The target is a YlxR family protein from Glycomycetaceae.

Target sequence: MKQTKGAARVRSPREEVDLPVVRNARPIRTCAGCRKRTTADRLLRIVADPTSRTGGEPVRLLPDPKRRLSGRGVHVHRSGQCLELALRKRALGRALRVEGKVDAGAVRTFFDSEA

Starting binder sequence: MLRELAEYLFSKAKTRKDYAKAGKILIKEAKKLGNMIRYNDLKDGYDDFADPPNFTKEEYYQYVLAVLQ

Here is the predicted structure of the unmutated complex.
């Protein structure tokens, strides 16, 4: 069996994973809108408001810029383009396990006030 | 330290199922320590690893180490 050598890869025990070492690496996450990966601190965390799951009404989405709200989170670039793309694809509801419609009004307001 | 615990658990893990079990242990320990940001970061990464499986085992391990720095 031939081994591949010569790249910047290091075969270590966990370490048997050949990944570059990045000092002070930030966690990488995927934007639900454009699907590109970036550091989590460049994305807005969004959760479903559990108090709005009363049936018959869209589930309210909440912006979580400080990453402290409980529940399942989904991430988007802090741009209206990525938010609207995620909404058109129904990616936010799917990622948050919402079976009905979602109400993104609070997230849109958050982006408008941040601008 | 959660980072040392993570290194230990993942050193014993072979399959994606083992990695998922390690991730769940770390999530429970982070919740006990009361750091909600770290808890949410671990939980979100676990969700991307387990269902849907957006991470390889190696990517998930590096994600966990980055959260636990």
């Amino acid at each position: 069996m031939k081994q591949t050598k010569g790249a910047a890869r290091v075969r270590s025990p966990r370490e048997e994973v050949d990944l570059p070492v990045v000092r002070n690496a930030r966690p990488i996450r995927t934007c639900a809108g454009c699907r590109k990966r970036t550091t989590a601190d460049r994305l807005l965390r969004i959760v479903a408001d559990p108090t709005s799951r009363t049936g018959g009404e869209p589930v309210r989405l909440l912006p979580d810029p400080k990453r402290r709200l409980s529940g399942r989170g989904v991430h988007v670039h802090r741009s209206g383009q990525c938010l609207e793309l995620a909404l058109r694809k129904r990616a936010l509801g799917r990622a948050l396990r919402v079976e009905g419609k979602v109400d993104a009004g609070a997230v849109r307001t958050f982006f408008d006030s941040e601008a | 330290m959660l980072r040392e615990l993570a290194e230990y658990l993942f050193s014993k893990a072979k399959t994606r199922k083992d990695y998922a079990k390690a991730g769940k242990i770390l999530i429970k320990e982070a919740k006990k320590l009361g750091n909600m940001i770290r808890y949410n970061d671990l939980k979100d990464g676990y969700d991307d690893f387990a269902d849907p499986p957006n991470f390889t085992k190696e990517e998930y391990y590096q994600y966990v180490l980055a959260v636990l720095q």

All structures and effects described here were computed, not measured, with each outcome drawn from a comparison of predicted interfaces.

The first design carried Ile37Glu, in the binder's third helix, where isoleucine had rested against the target's Arg67 and Arg68. Swapping in glutamate was predicted to make a stronger binder, and this design became the reference. Glu37 kept contact with Arg67, and the pose shifted. An acid probably suited these positively charged surroundings better than a hydrocarbon did, although no salt bridge from it appeared in this model.

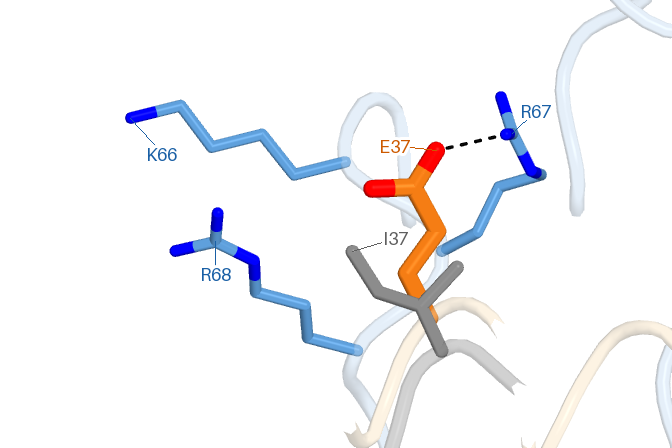
Ile37Glu beside the target's Lys66, Arg67 and Arg68, with the old side chain gray, the new one orange and target residues blue. Each close-up shows one of several predicted models, with close polar atoms joined by dashes; the description keeps to bonds found in a majority of the models.

The next design combined Asp48Gln, Pro52Gln and Tyr61Lys. Asp48, in the third helix, had formed a salt bridge with the target's Arg29; Pro52, in the following loop, had no steady partner; and Tyr61, in the fourth helix, had grazed the target's Val21. The set likely disfavored complex formation, according to the prediction, and was dropped. The glutamines only brushed the target near Thr30, and Lys61 made no lasting contact. The lost salt bridge was a plausible cause, though the swaps were not separated here.

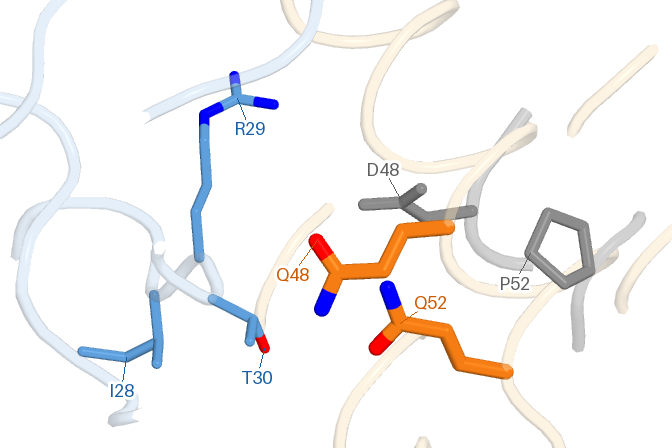
Asp48Gln and Pro52Gln with the target's Ile28, Arg29 and Thr30.

Met36Gln replaced a third-helix methionine that lay against the target's Arg68. As far as predicted binding went, the swap was neutral, and the reference stood. Glutamine leaned on the same arginine despite a shift in pose, suggesting that either flexible side chain could supply this contact.

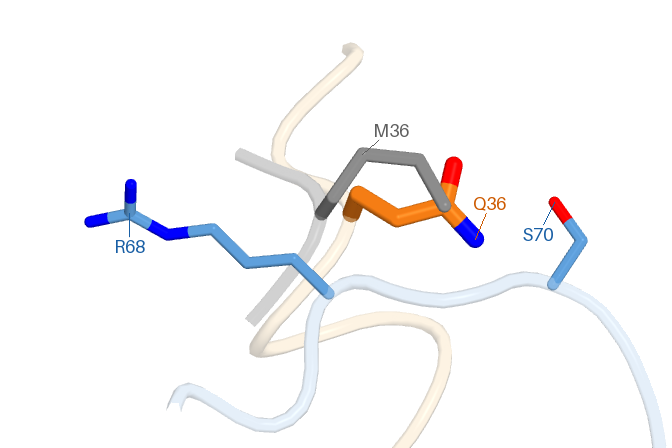
Met36Gln with the target's Arg68 and Ser70.

Asp48Gln was then tried alone, on the aspartate paired with the target's Arg29. It yielded a binder expected to grip the target far less firmly than the reference, and was discarded. Gln48 scarcely reached Arg29. An amide can form hydrogen bonds but cannot balance a positive charge, so this reference probably depended on Asp48 to compensate that arginine.

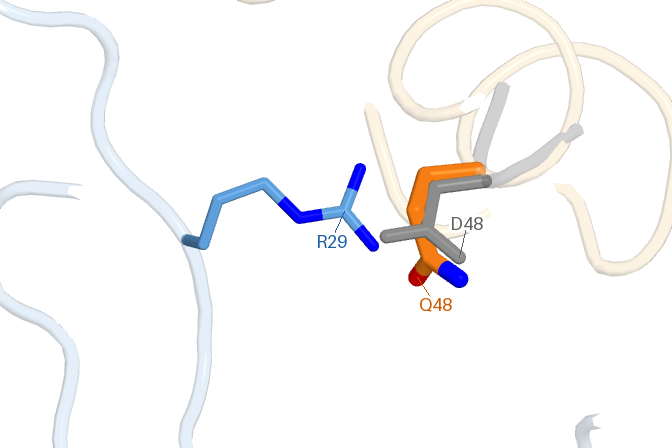
Asp48Gln with the target's Arg29.

Glu37Asp, Ala66Leu and Gln69Glu came together. The binder's Glu37 had touched the target's Arg67, Ala66 in the fourth helix had sat against the target's Arg26 and Pro27, and the terminal Gln69 had hydrogen-bonded to the backbone of the target's Asn24. Under this variant, predicted interaction was strongly disfavored, and the reference was retained. The binder could not be placed reliably, so there were no contacts to interpret. Leucine might have crowded the alanine's site, but no swap could be singled out.

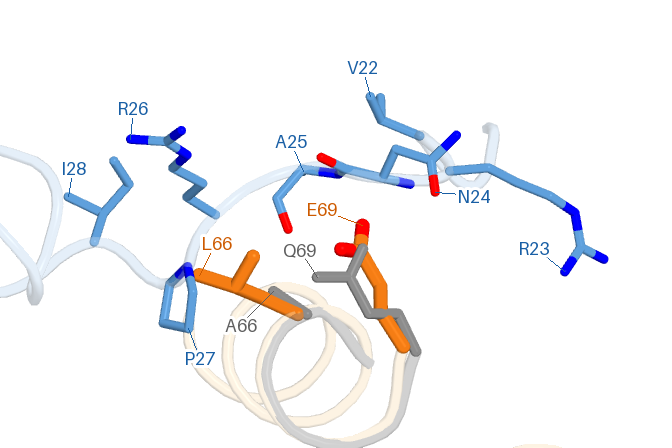
Ala66Leu and Gln69Glu, with the variant laid onto the earlier design's pose, beside the target's stretch from Val22 to Ile28.

Thr56Asp changed a binder loop residue that had no consistent contact with the target. Swapping in aspartate was predicted to leave a weaker binder, so threonine stayed. Asp56 found no partner either, while the binder's Glu58 and Leu65 lost touch with the target's Leu19 and Val21. Any effect was presumably indirect; extra negative charge was not enough in itself, even against an arginine-rich surface.

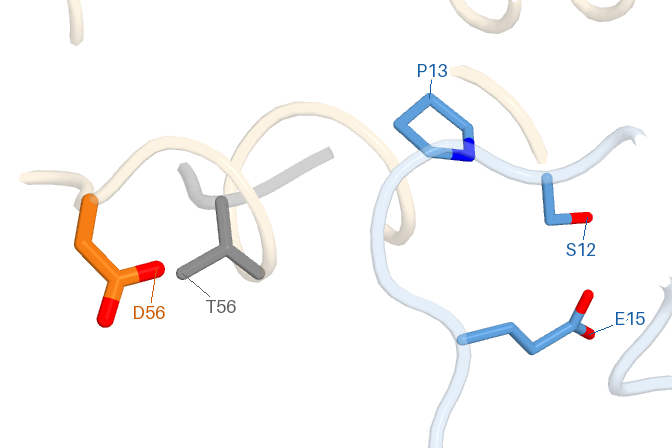
Thr56Asp with the target's Ser12, Pro13 and Glu15.

Asn40Thr altered a third-helix residue that lay against the target's Arg45 and hydrogen-bonded to the backbone of its Arg67 and Leu69. In the model, the swap strongly disfavored complex formation, and it was rejected. Threonine kept the bond to Arg67 but lost that to Leu69, and the binder's Met36 came away from the target's Arg68. A short, branched hydroxyl side chain apparently could not span the backbone groups that the amide had linked.

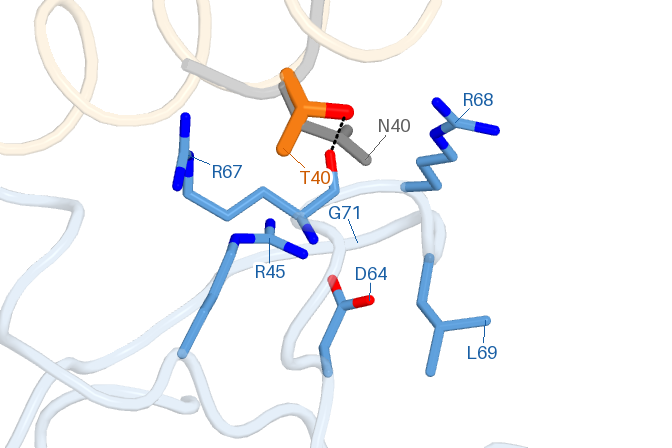
Asn40Thr with the target's Arg45, Arg67, Arg68 and Leu69.

Glu58Gly removed a fourth-helix side chain that rested on the target's Leu19. For binding, the swap was computed to be neutral, and it was not adopted. Glycine made no steady contact and nothing else changed, implying that the touch on Leu19 had contributed little.

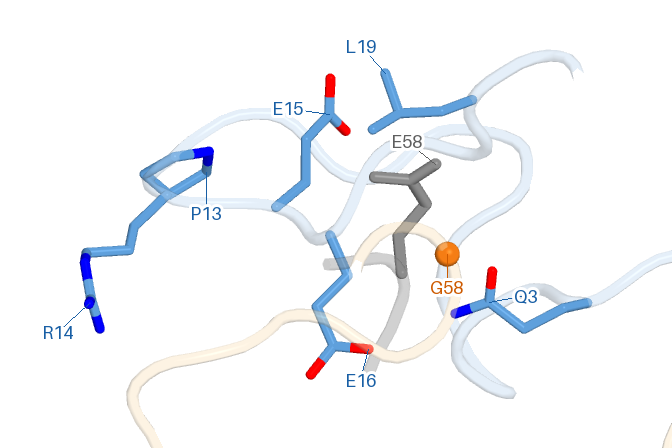
Glu58Gly with the target's Pro13, Arg14, Glu15, Glu16 and Leu19.

Tyr63Asp replaced a fourth-helix tyrosine that lay against the target's Pro27 and Arg29 and hydrogen-bonded to the latter. It yielded a binder predicted to grip more firmly, which became the new reference. Asp63 still touched Pro27, and now formed a salt bridge with Arg29 and a hydrogen bond to the backbone of the target's Ile28. The binder's Asp48 meanwhile gave up its own bridge to Arg29. A compact carboxylate, satisfying both charge and backbone, seemed to fit better than the ring.

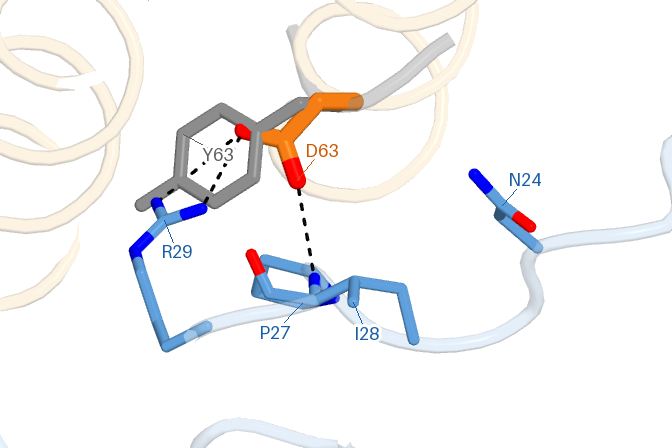
Tyr63Asp with the target's Asn24, Pro27, Ile28 and Arg29.

Met36Gln was revisited in this background, where the binder's methionine still leaned on the target's Arg68. Under the variant, interaction was predicted to be essentially unaffected, and methionine remained. Glutamine again preserved the contact, supporting the idea that this position did not require a hydrophobic residue.

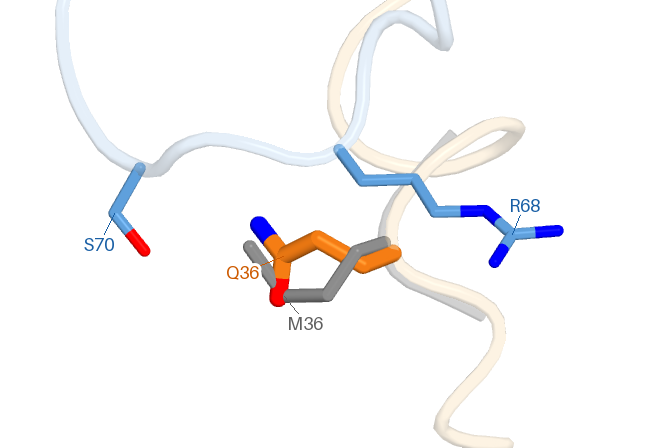
Met36Gln with the target's Arg68 and Ser70.

Val67Met changed a residue near the end of the fourth helix that sat against the target's Pro27. Swapping in methionine was expected to make a much weaker binder, and valine was kept. Met67 still met the proline, but the binder's Gln69 lost its hydrogen bonds to the backbone of the target's Asn24 and Ala25, and the binder's Asp44 lost its bond to the target's His75. The longer side chain may have disturbed the seating of the helix.

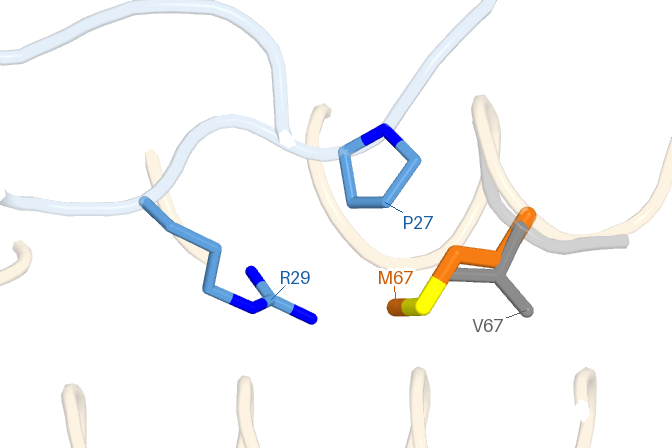
Val67Met with the target's Pro27 and Arg29.

Pro52Gln was tested by itself, at a binder loop position still without a steady partner. The prediction was that it disfavored complex formation, so the reference held. Gln52 gained a hydrogen bond to the target's Thr30, but the binder's Asp44 and Gln69 lost theirs to the target's His75 and Ala25. Here the new bond apparently did not repay those losses.

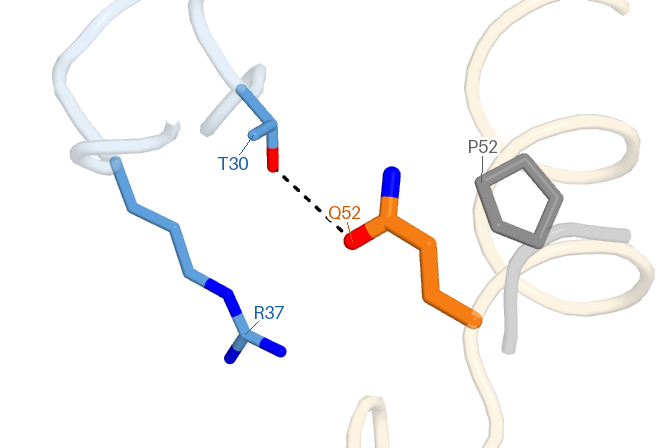
Pro52Gln with the target's Thr30 and Arg37, the old binder laid onto the new pose.

Phe55Tyr added a hydroxyl to a binder loop residue that had only skimmed the target's Ile28, Arg29 and Arg37. As far as modelled binding went, it was detrimental, and it was set aside. Tyrosine hydrogen-bonded to Arg29 and the Ile28 backbone and lay against Arg37, so the contacts did not explain the decline. One possibility was competition with the binder's Asp63, which used the same hydrogen-bonding partners.

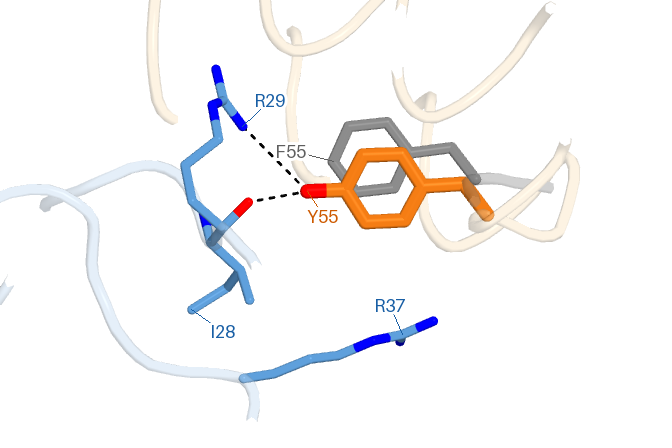
Phe55Tyr with the target's Ile28, Arg29 and Arg37.

Asp44Glu lengthened a third-helix acid that touched the target's Arg29, formed a salt bridge with its Arg45 and hydrogen-bonded to its His75. The resulting binder was predicted to grip far less firmly than the reference, which stayed in place. Glu44 kept those contacts and even added salt bridges to the target's Arg29 and Arg67, while the binder's Asn40 no longer lay against Arg67. The extra methylene may have strained a closely fitted site, a cost that added charge pairs could not offset.

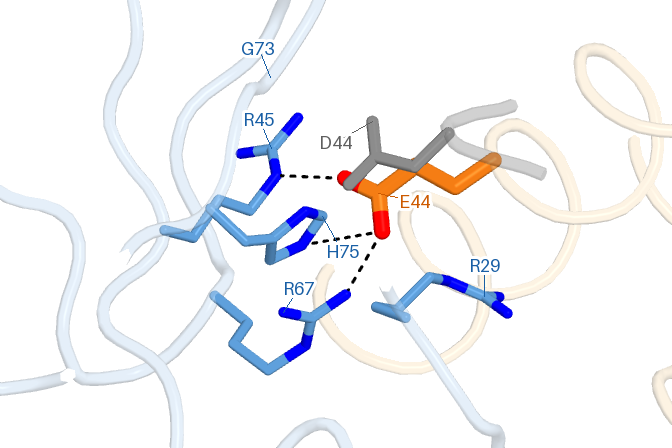
Asp44Glu with the target's Arg29, Arg45, Arg67 and His75.

Glu59Arg reversed the charge of a fourth-helix residue that had formed a salt bridge with the target's Arg37. Under this variant, computed interaction was disfavored, and glutamate was retained. Arg59 put positive charge beside Arg37, and the backbone of the binder's Asn54 lost its hydrogen bond to that arginine. Exchanging attraction for repulsion was the likely reason.

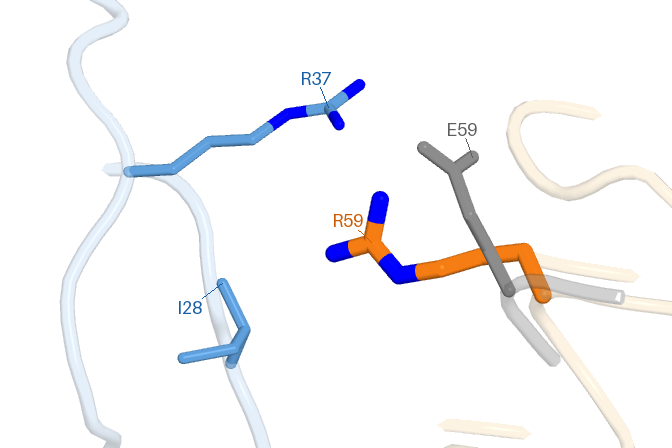
Glu59Arg with the target's Ile28 and Arg37.

Another design joined Asp48Gln, Pro52Gln and Phe55Ile. In the reference, Asp48 now only grazed the target's Ile28 and Arg29, Pro52 had no stable contact, and Phe55 lightly touched the target's Ile28, Arg29 and Arg37. Swapping in all three was predicted to give a stronger binder, and this became the reference. Gln48 lay against Arg29 and hydrogen-bonded to Arg37 and to both the side chain and backbone of the target's Thr30. Gln52 also bonded to Thr30, and Ile55 settled against Arg37.

Each glutamine had lowered predicted binding when tried alone, so context evidently mattered. With the binder's Asp63 now serving Arg29, position 48 was probably free to give up its charge, and the smaller isoleucine may have made room. The gain could be credited only to the combination.

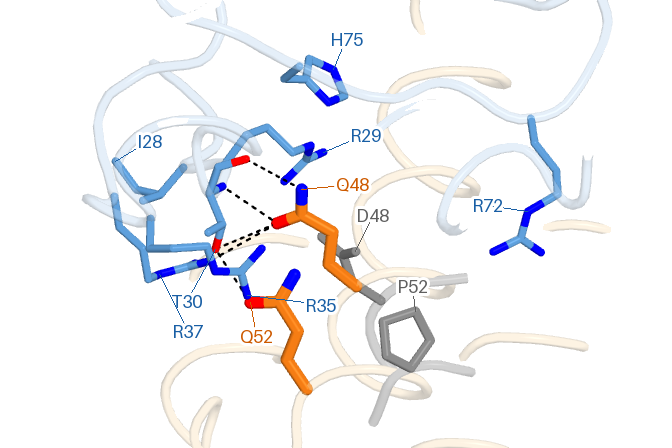
Asp48Gln and Pro52Gln with the target's Ile28, Arg29, Thr30, Arg35 and Arg37.

Glu37Phe, Ala66Gly and Gln69Pro were made together. The binder's Glu37 by now formed salt bridges with the target's Arg67 and Arg68, Ala66 touched the target's Arg26, and Gln69 hydrogen-bonded to the backbone of the target's Ala25. The trio likely disfavored complex formation in the model and was not kept. Phe37 merely brushed the target's Lys66 and Arg67, and Pro69 its Arg23, while Gly66 made a backbone hydrogen bond with its Asn24. Lost charge pairing and a looser helix end could each have contributed.

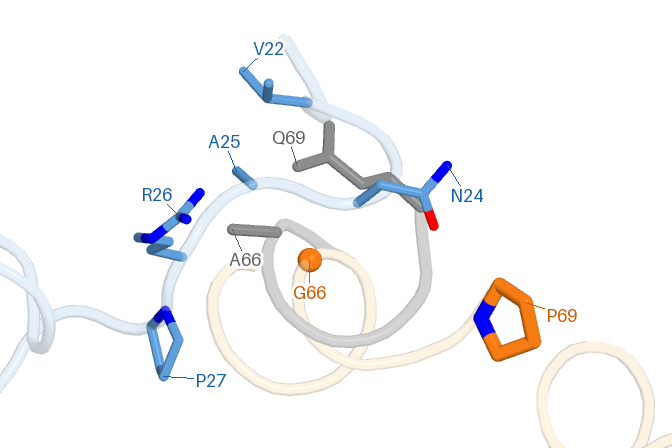
Ala66Gly and Gln69Pro with the target's Val22, Asn24, Ala25, Arg26 and Pro27.

Arg3Lys, Asp44Trp and Asp63Ile formed the next design. Arg3, in the binder's first helix, had grazed the target's Val22; Asp44 had engaged the target's Arg29, Arg45 and His75; and Asp63 had engaged its Pro27, Ile28 and Arg29. For predicted binding, the combination was severely detrimental, and the reference stood. No trustworthy arrangement of the complex emerged. Replacing two well-paired acids with larger hydrophobic groups was the probable cause, although the individual effects were unresolved.

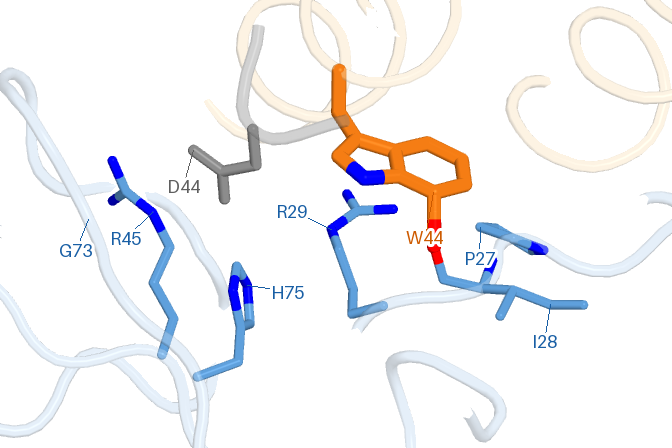
Asp44Trp with the target's Pro27, Ile28, Arg29, Arg45, Gly73 and His75.

Gln52Asn shortened the binder loop residue that lay against the target's Thr30 and hydrogen-bonded to it. It yielded a binder expected to grip about as firmly as the reference, and was not carried forward. Asn52 made no steady contact, and the binder's Gln48 exchanged its bond to the Thr30 backbone for one to the target's Ile28 backbone. The link from position 52 thus appeared dispensable.

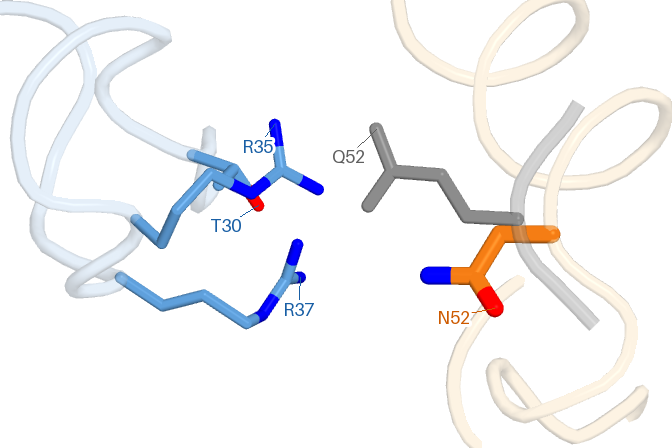
Gln52Asn with the target's Thr30, Arg35 and Arg37.

The best design overall carried Ile37Glu, Asp48Gln, Pro52Gln, Phe55Ile and Tyr63Asp. Its interface was modelled with confidence, and it was predicted to bind far better than the starting design.

Final binder sequence: MLRELAEYLFSKAKTRKDYAKAGKILIKEAKKLGNMERYNDLKDGYDQFADQPNITKEEYYQDVLAVLQ

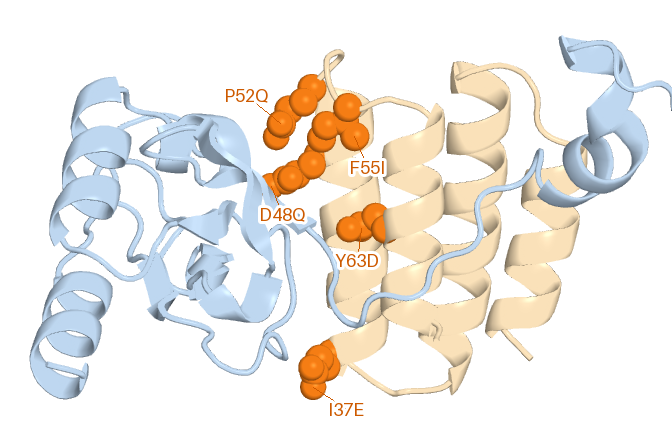
The whole final complex, with the target pale blue, the binder pale orange and the side chains that differ from the start shown as orange spheres.

The predictions favored a binder that met this target's arginines with precisely placed acids. On the third helix, that meant Glu37 facing the target's Arg67 and Arg68, and the short Asp44 by its Arg45 and His75, with the amide of the binder's Asn40 reaching the target's backbone at Arg67 and Leu69. The binder's Asp41, Asp47 and Asp51, never varied, paired with the target's Arg67, Arg72 and Arg97. The target's Arg29 seemed to need an acidic partner, best supplied by Asp63. With that in place, the binder's Gln48, Gln52 and Ile55 were favored as a group beside the target's Thr30 and Arg37. On the fourth helix, the models preferred glutamate to arginine at 59 and a compact valine at 67 against the target's Pro27, whereas binder positions 36 and 58 tolerated the changes tried.

The predictions argued against longer side chains at binder positions 44 and 67, threonine at 40, tyrosine at 55, aspartate at 56, and removing the acid that served the target's Arg29. Added salt bridges and hydrogen bonds were no guarantee of stronger predicted binding, and appeared to help only where the side chain also fitted among its neighbors.